# Design review of a minibinder against a Methylococcaceae PBP domain-containing protein

An arginine on one of the target's helices was the most distinctive residue of this site, setting a positive charge beside a patch of valines and aromatic rings. The target was a PBP domain-containing protein from Methylococcaceae, and the binder was an 85-residue minibinder. All structures and binding outcomes here were computed predictions, not measurements.

Target sequence: MHMFVAAWFVVSAALIFWPEPARADNTTLVPYSVSKQYTHLTRDDLREIFFGRRTRWPDGTPLRVFVLPDHDPLHIRFSKEVLGVYPYQLRSVWDRMVYSGTGVPPTMVESLEKMKTVIKETPDAIGYIEK

Starting binder sequence: PPDLSPASREEKLEMLDFIMKDIPPERFARLRAIADRMSDEGLERAIMVAAEFKVEQILNPGADTDEPLDEVERELERLAEEFPA

Modelled complex:
Amino acid sequence: MHMFVAAWFVVSAALIFWPEPARADNTTLVPYSVSKQYTHLTRDDLREIFFGRRTRWPDGTPLRVFVLPDHDPLHIRFSKEVLGVYPYQLRSVWDRMVYSGTGVPPTMVESLEKMKTVIKETPDAIGYIEK
Amino acid sequence: PPDLSPASREEKLEMLDFIMKDIPPERFARLRAIADRMSDEGLERAIMVAAEFKVEQILNPGADTDEPLDEVERELERLAEEFPA
């Protein structure tokens, strides 16, 4: 009997240990806002918004940024695929901005259902959803 | 920080690659060569050094990266000496 078969399962378990091994689907996470035109935001724009460095929309109104919890599989995908960082790095960025007073961290919402609701109820909001 | 001990060496190298993908290719190649000389424990520490560098670049967009990358390179050399493959 070969340990390679067991090693394959161990590798799969390690991916589960990193709280992102949800069943893969072909959906994409996209930025979402109801009240603002944002269809031309670049990846760098999204990074500035979600890292908390950008605090205002182009029309001067305050950005209100919403994210899911660090361990949420959708947040993990968004962080990696859109922002290019692991969630713990993103948390470190926000913590340092708070400590130094150089930016505004996003507001956490507990689920995608709540995300959709707060974005509809908050005029200056941006978050993300599954497409 | 996440517990990296369950990850395979290949997964740890992929994490390092992901973290450092935006630096100049020749700098990346040097860092990767250093990482290849480390034990798995050294590599875990190297990932944390790289992650900190990435956070600092995010916090200081447009700052010169040569000196910070030199410091990362020196730190990884120290880790490779302390935790050799």
């Amino acid at each position: 009997m070969h340990m390679f078969v067991a090693a394959w399962f161990v590798v799969s378990a390690a991916l589960i240990f990193w709280p992102e091994p949800a069943r893969a689907d072909n959906t994409t996470l996209v930025p979402y806002s109801v009240s603002k035109q944002y269809t031309h935001l670049t990846r760098d724009d999204l990074r500035e918004i979600f890292f908390g460095r950008r605090t205002r929309w182009p029309d001067g109104t305050p950005l209100r940024v919403f994210v899911l919890p660090d361990h949420d599989p959708l947040h993990i995908r968004f962080s990696k695929e859109v922002l290019g960082v692991y969630p713990y790095q993103l948390r470190s960025v926000w913590d340092r901005m708070v400590y130094s007073g150089t930016g505004v961290p996003p507001t956490m919402v507990e689920s995608l259902e709540k995300m959709k609701t707060v974005i509809k109820e908050t005029p200056d909001a941006i978050g993300y959803i599954e497409k | 920080p996440p517990d990296l001990s369950p990850a395979s060496r290949e997964e740890k190298l992929e994490m390092l690659d992901f973290i450092m993908k935006d630096i100049p290719p020749e700098r990346f190649a040097r860092l990767r060569a250093i990482a290849d000389r480390m034990s798995d424990e050294g590599l875990e520490r190297a990932i944390m050094v790289a992650a900190e560098f990435k956070v600092e670049q995010i916090l200081n967009p447009g700052a010169d990266t040569d000196e910070p990358l030199d410091e990362v390179e020196r730190e990884l050399e120290r880790l490779a000496e302390e935790f050799p493959a």

At the start, that arginine, Arg96, formed salt bridges with Glu52 and Glu56 on the binder's third helix. Val55, Ile58 and Leu59 of the same helix gathered around target Val93, while Met15, Phe18 and Ile19 of the binder's first helix met target Tyr86. Each round was built on and compared with the template, meaning the best design so far.

1. Swapping binder Leu4 to Val and Ile58 to Phe was predicted to lower binding sharply. Leu4, in the opening loop, had no lasting target contact, whereas Ile58 had rested on target Phe51 and Val93 and made a backbone hydrogen bond to Arg53. The variant could not be placed reliably. The ring may have crowded that spot, but either swap could have been responsible.

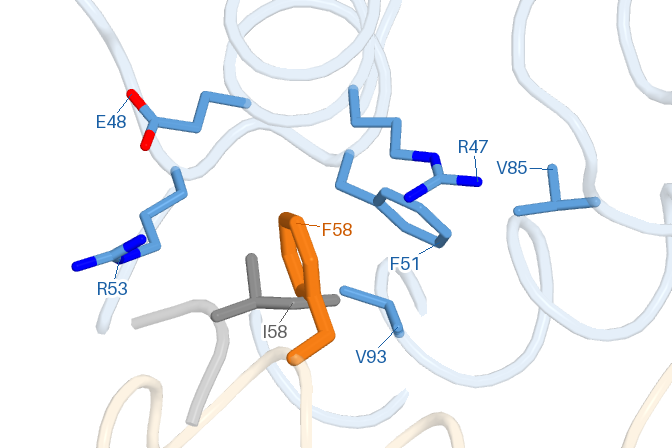
Binder Ile58 to Phe, with the old side chain in gray, the new one in orange, and target residues including Phe51, Arg53 and Val93 in blue. In every panel, a dashed line is a polar contact in that particular model; the discussion ignores those that don't recur across predictions.

2. Changing binder Glu52 to Lys rendered the design far less potent in predicted binding. The glutamate had paired with target Arg96, and no dependable bound arrangement emerged with lysine. Reversing the charge probably turned an attraction into a repulsion.

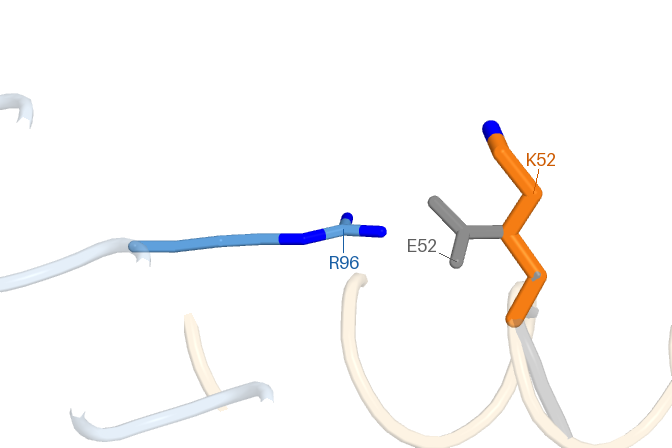
Binder Glu52 to Lys, laid onto the template's pose beside target Arg96.

3. The modelled affinity conferred by binder Ile47 to Gln and Val55 to Tyr trailed the template's by a wide margin. On the third helix, Ile47 had only grazed target Tyr88, while Val55 had nestled among target Gln89, Val93 and Arg96. The new complex was uncertain. Tyrosine may have been too bulky for that space, although it was not tested alone.

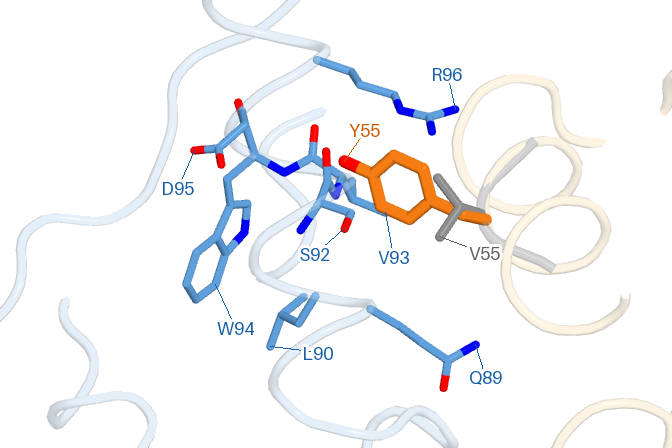
Binder Val55 to Tyr, overlaid on the template's pose with target Gln89, Ser92, Val93 and Arg96.

4. Following the swaps of Glu56 to Lys and Leu59 to Ala, the binder was expected to hold the target much less tightly. Glu56 had formed a salt bridge with target Arg96, and Leu59 had lain against Val93 and Arg96. No trustworthy placement was found. Charge repulsion and lost nonpolar packing were both plausible causes.

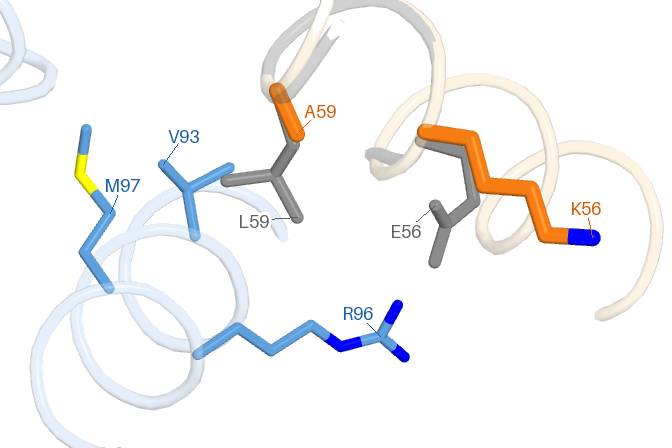
Binder Leu59 to Ala and Glu56 to Lys, set on the template's pose near target Val93, Arg96 and Met97.

5. The prediction placed binder Phe18 to Ser with Glu52 to Asp far below the template. Phe18 had spread across target Lys80, Gly84, Val85 and Tyr86, and Glu52 had reached target Arg96. The variant's position was unresolved. Serine could hardly cover the same surface, and the shorter aspartate might have fallen short of the arginine, but their effects were not separated.

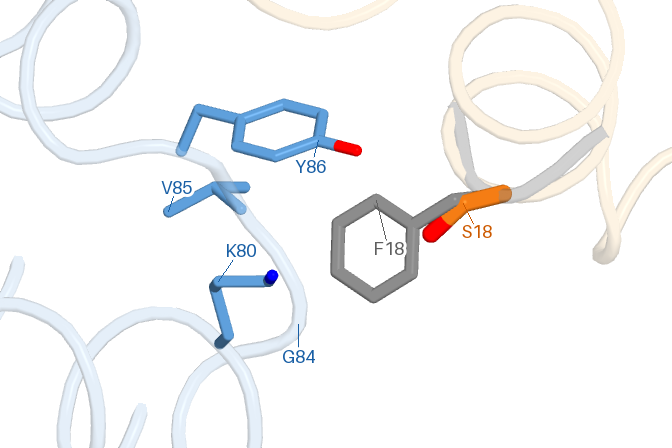
Binder Phe18 to Ser, laid onto the template's pose with target Lys80, Gly84, Val85 and Tyr86.

6. For binder Leu4 to Gly, the computed effect on binding was strongly unfavorable. Leu4 had made no consistent contact, yet the variant lacked a credible binding mode, so the contacts did not explain the result. This sensitivity also cautioned against blaming round 1 on position 58 alone.

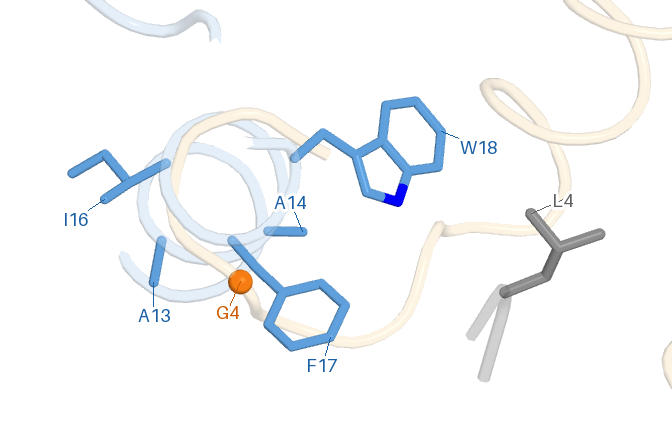
Binder Leu4 to Gly, overlaid on the template's pose with target Ile16, Phe17 and Trp18.

7. When Leu59 to Pro was applied to the binder, predicted binding dropped steeply. The leucine had covered target Val93 and Arg96, and the variant could not be positioned with confidence. Proline lacks a backbone amide hydrogen and may have distorted the end of the third helix, besides removing the leucine's packing. The starting design remained the template.

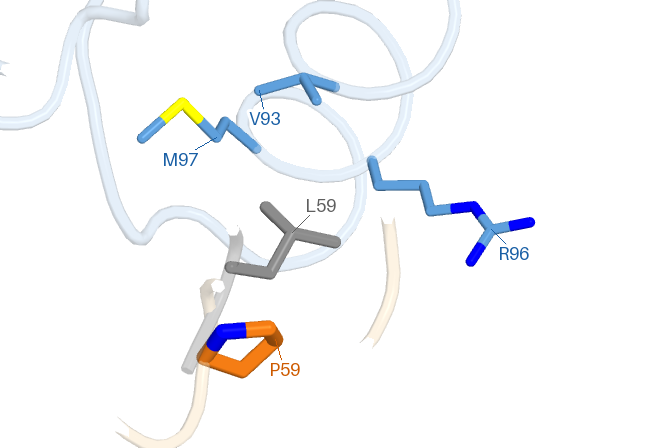
Binder Leu59 to Pro, set on the template's pose beside target Val93, Arg96 and Met97.

8. Swapping Pro2 to Val and Val55 to Glu rendered the binder more potent in predicted binding. Loop position 2 touched target Tyr88 before and after. Glu55 kept the valine's packing with target Gln89 and Val93, and added a hydrogen bond to Ser92 and a salt bridge with Arg96. The binder shifted, so that its Lys21 hydrogen-bonded to the backbone of target Gly84 and its Ala51 eased off target Gln89. Glutamate's nonpolar stem and charged tip seemed to suit this mixed surface, though neither swap was isolated. Both were carried into the new template.

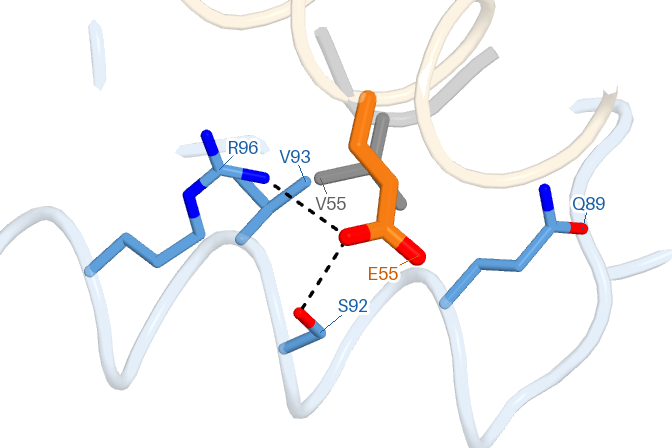
Binder Val55 to Glu among target Gln89, Ser92, Val93 and Arg96.

9. The predicted affinity conferred by binder Ala51 to Asp exceeded that of the template. This third-helix alanine had merely brushed target Tyr88 and Gln89. Aspartate hydrogen-bonded to both and leaned on Tyr88 as the pose adjusted. Its carboxylate probably gave these polar side chains a partner that a methyl group could not provide. This design became the template.

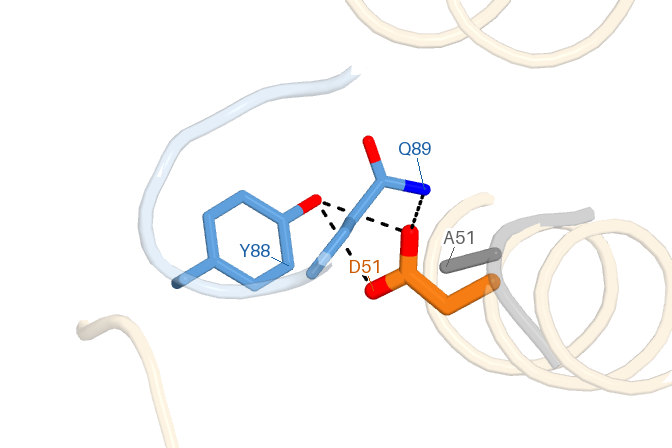
Binder Ala51 to Asp beside target Tyr88 and Gln89.

10. Following Glu52 to Tyr and Glu55 to Trp, the binder was expected to bind far less tightly. Both glutamates had paired with target Arg96, and Glu55 had also engaged Ser92 and Val93. No convincing complex emerged. Lost negative charge and added bulk were likely causes, the latter echoing round 3.

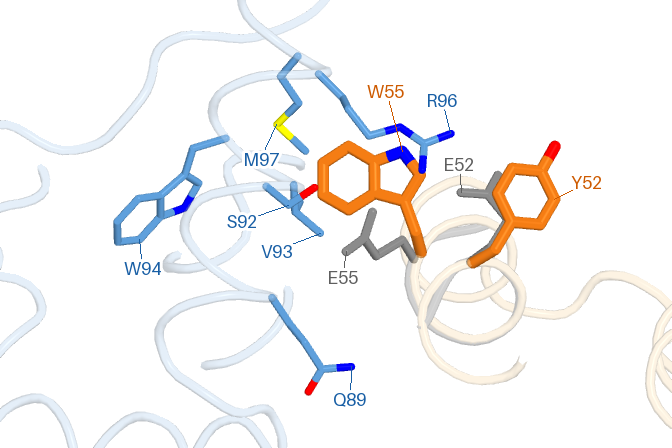
Binder Glu55 to Trp and Glu52 to Tyr, laid onto the template's pose near target Ser92, Val93 and Arg96.

11. Modelling ranked binder Glu14 to Leu with Phe18 to Arg far beneath the template. On the first helix, Glu14 had only skimmed target Tyr86, while Phe18 had covered Lys80, Gly84, Val85 and Tyr86. The variant's placement was doubtful. Arginine may have been ill-suited to a largely nonpolar patch next to a lysine, though the other swap could have contributed.

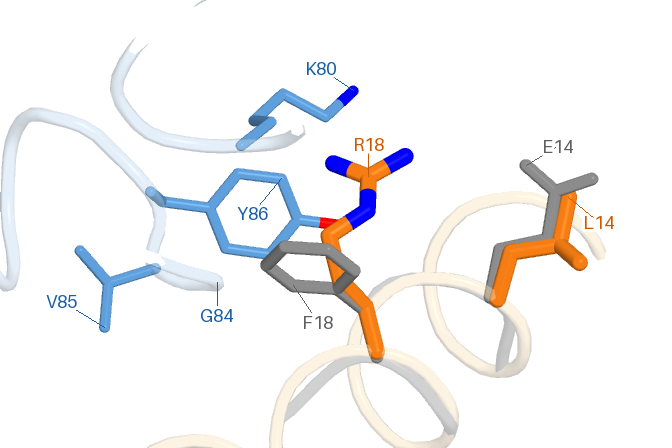
Binder Phe18 to Arg and Glu14 to Leu, overlaid on the template's pose with target Lys80, Gly84, Val85 and Tyr86.

12. For binder Phe18 to Tyr with Ile58 to Met, the predicted effect on binding was heavily unfavorable. Phe18 had sat on the target loop around Val85, and Ile58 against target Phe51 and Val93. Although both swaps were conservative, the model settled on no reliable arrangement. At least one position may have depended on exact shape, leaving little room for an added hydroxyl or a longer, unbranched chain.

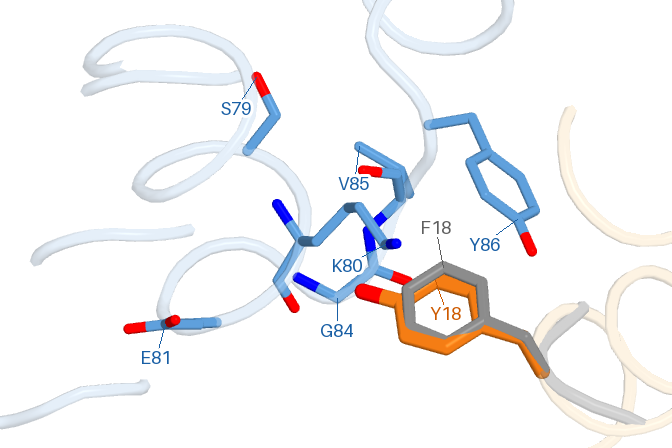
Binder Phe18 to Tyr, set on the template's pose with target Lys80, Glu81, Gly84, Val85 and Tyr86.

13. With Glu56 to Phe applied to the binder, computed binding fell a long way. The salt bridge with target Arg96 disappeared, and the ring found no stable partner. The binder moved, also losing the links from its Lys21, Glu52 and Glu55 to target Gly84, Arg96 and Ser92, respectively. Glu56 thus appeared to help align the wider interface.

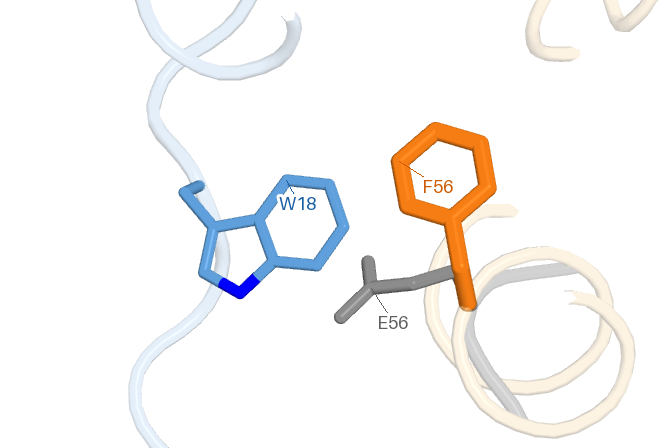
Binder Glu56 to Phe, with the old binder laid onto the new pose and target Trp18 drawn.

14. Changing Val2 to Pro and Asp40 to Gly made the design a more potent binder in the prediction. The restored proline met target Tyr88 just as valine had, and position 40, on the third helix, had no persistent contact in either form. Binder Glu55 lost its packing against target Val93. These contacts did not explain the gain. Both swaps passed into the template.

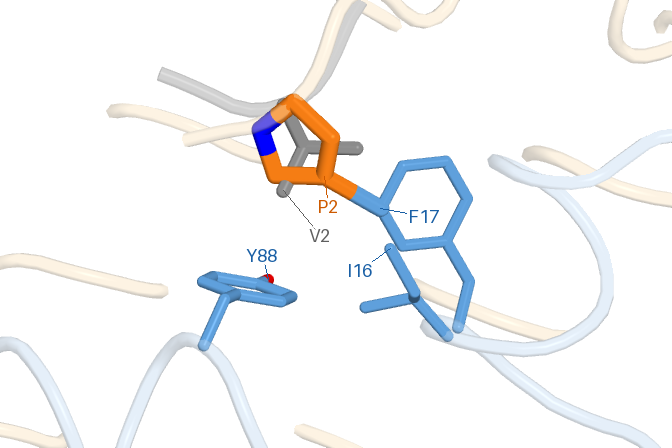
Binder Val2 to Pro, with the old binder laid onto the new pose near target Ile16, Phe17 and Tyr88.

15. The expected affinity with binder Phe18 to Ile and Ile58 to Pro lagged far behind the template's. Phe18 had lain across the target's Gly84 to Tyr86 loop, and Ile58 had engaged target Phe51, Arg53 and Val93. The bound geometry became unclear. A smaller side chain at 18, a helix disrupted at 58, or both could have accounted for it.

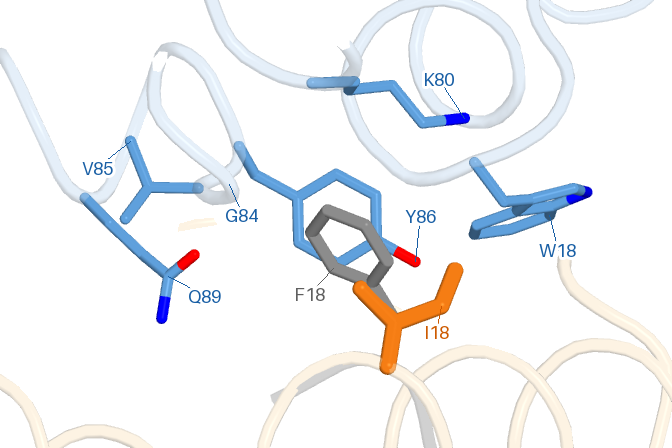
Binder Phe18 to Ile, laid onto the template's pose with target Lys80, Gly84, Val85 and Tyr86.

16. After Asp3 to Leu and Phe18 to Leu, the binder was predicted to bind much more weakly. Asp3, in the opening loop, had no regular target partner, whereas Phe18 had contacted target Lys80 and the adjoining loop. The variant could not be seated convincingly. Leucine may have been a poor substitute for a flat ring, but round 6 had shown that the opening loop could also matter.

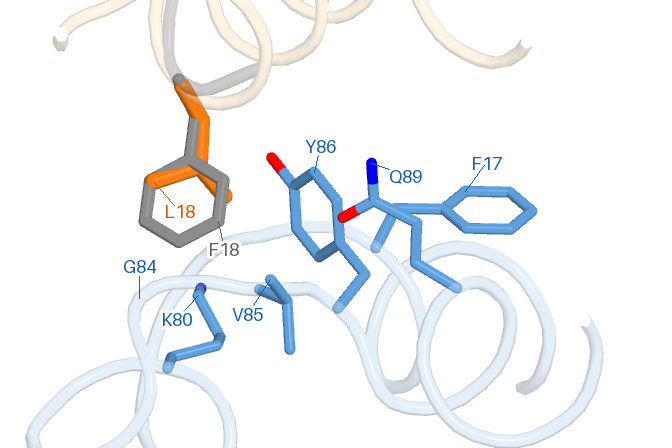
Binder Phe18 to Leu, overlaid on the template's pose with target Lys80, Gly84, Val85 and Tyr86.

The best design came from round 14 and ranked far above the start in predicted binding, with a confidently modelled interface. It carried Asp40 to Gly, Ala51 to Asp and Val55 to Glu, with position 2 back at proline.

Final binder sequence: PPDLSPASREEKLEMLDFIMKDIPPERFARLRAIADRMSGEGLERAIMVADEFKEEQILNPGADTDEPLDEVERELERLAEEFPA

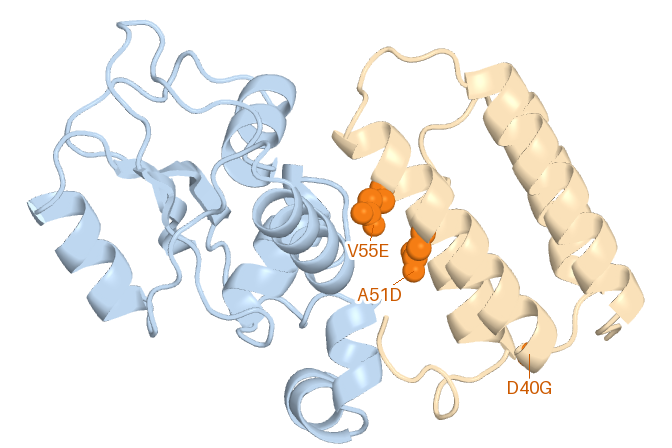
The final complex, with the target in pale blue, the binder in pale orange and side chains that differ from the start as orange spheres.

The predictions favored an acidic face on the binder's third helix. Glu55 and Glu56 paired with target Arg96, while binder Glu55 and Asp51 hydrogen-bonded to target Ser92 and Tyr88, respectively. Binder Glu52 was also preferred over lysine, although its salt bridge was not among the final contacts.

Around those charges, the predictions favored closely fitted nonpolar side chains: binder Ile58 on target Phe51 and Val93, Leu59 along target Arg96, and Met15, Phe18 and Ile19 around target Tyr86. Binder Pro2, Lys21 and Pro61 added contacts with target Tyr88, Gly84 and Arg53, respectively. Every design that replaced Phe18 or Ile58 fared far worse, though each carried a second swap.

The predictions disfavored lysines or aromatic rings in place of the acids facing Arg96, proline near the end of the third helix, and glycine in place of binder Leu4, a residue that mattered despite having no lasting contact with the target.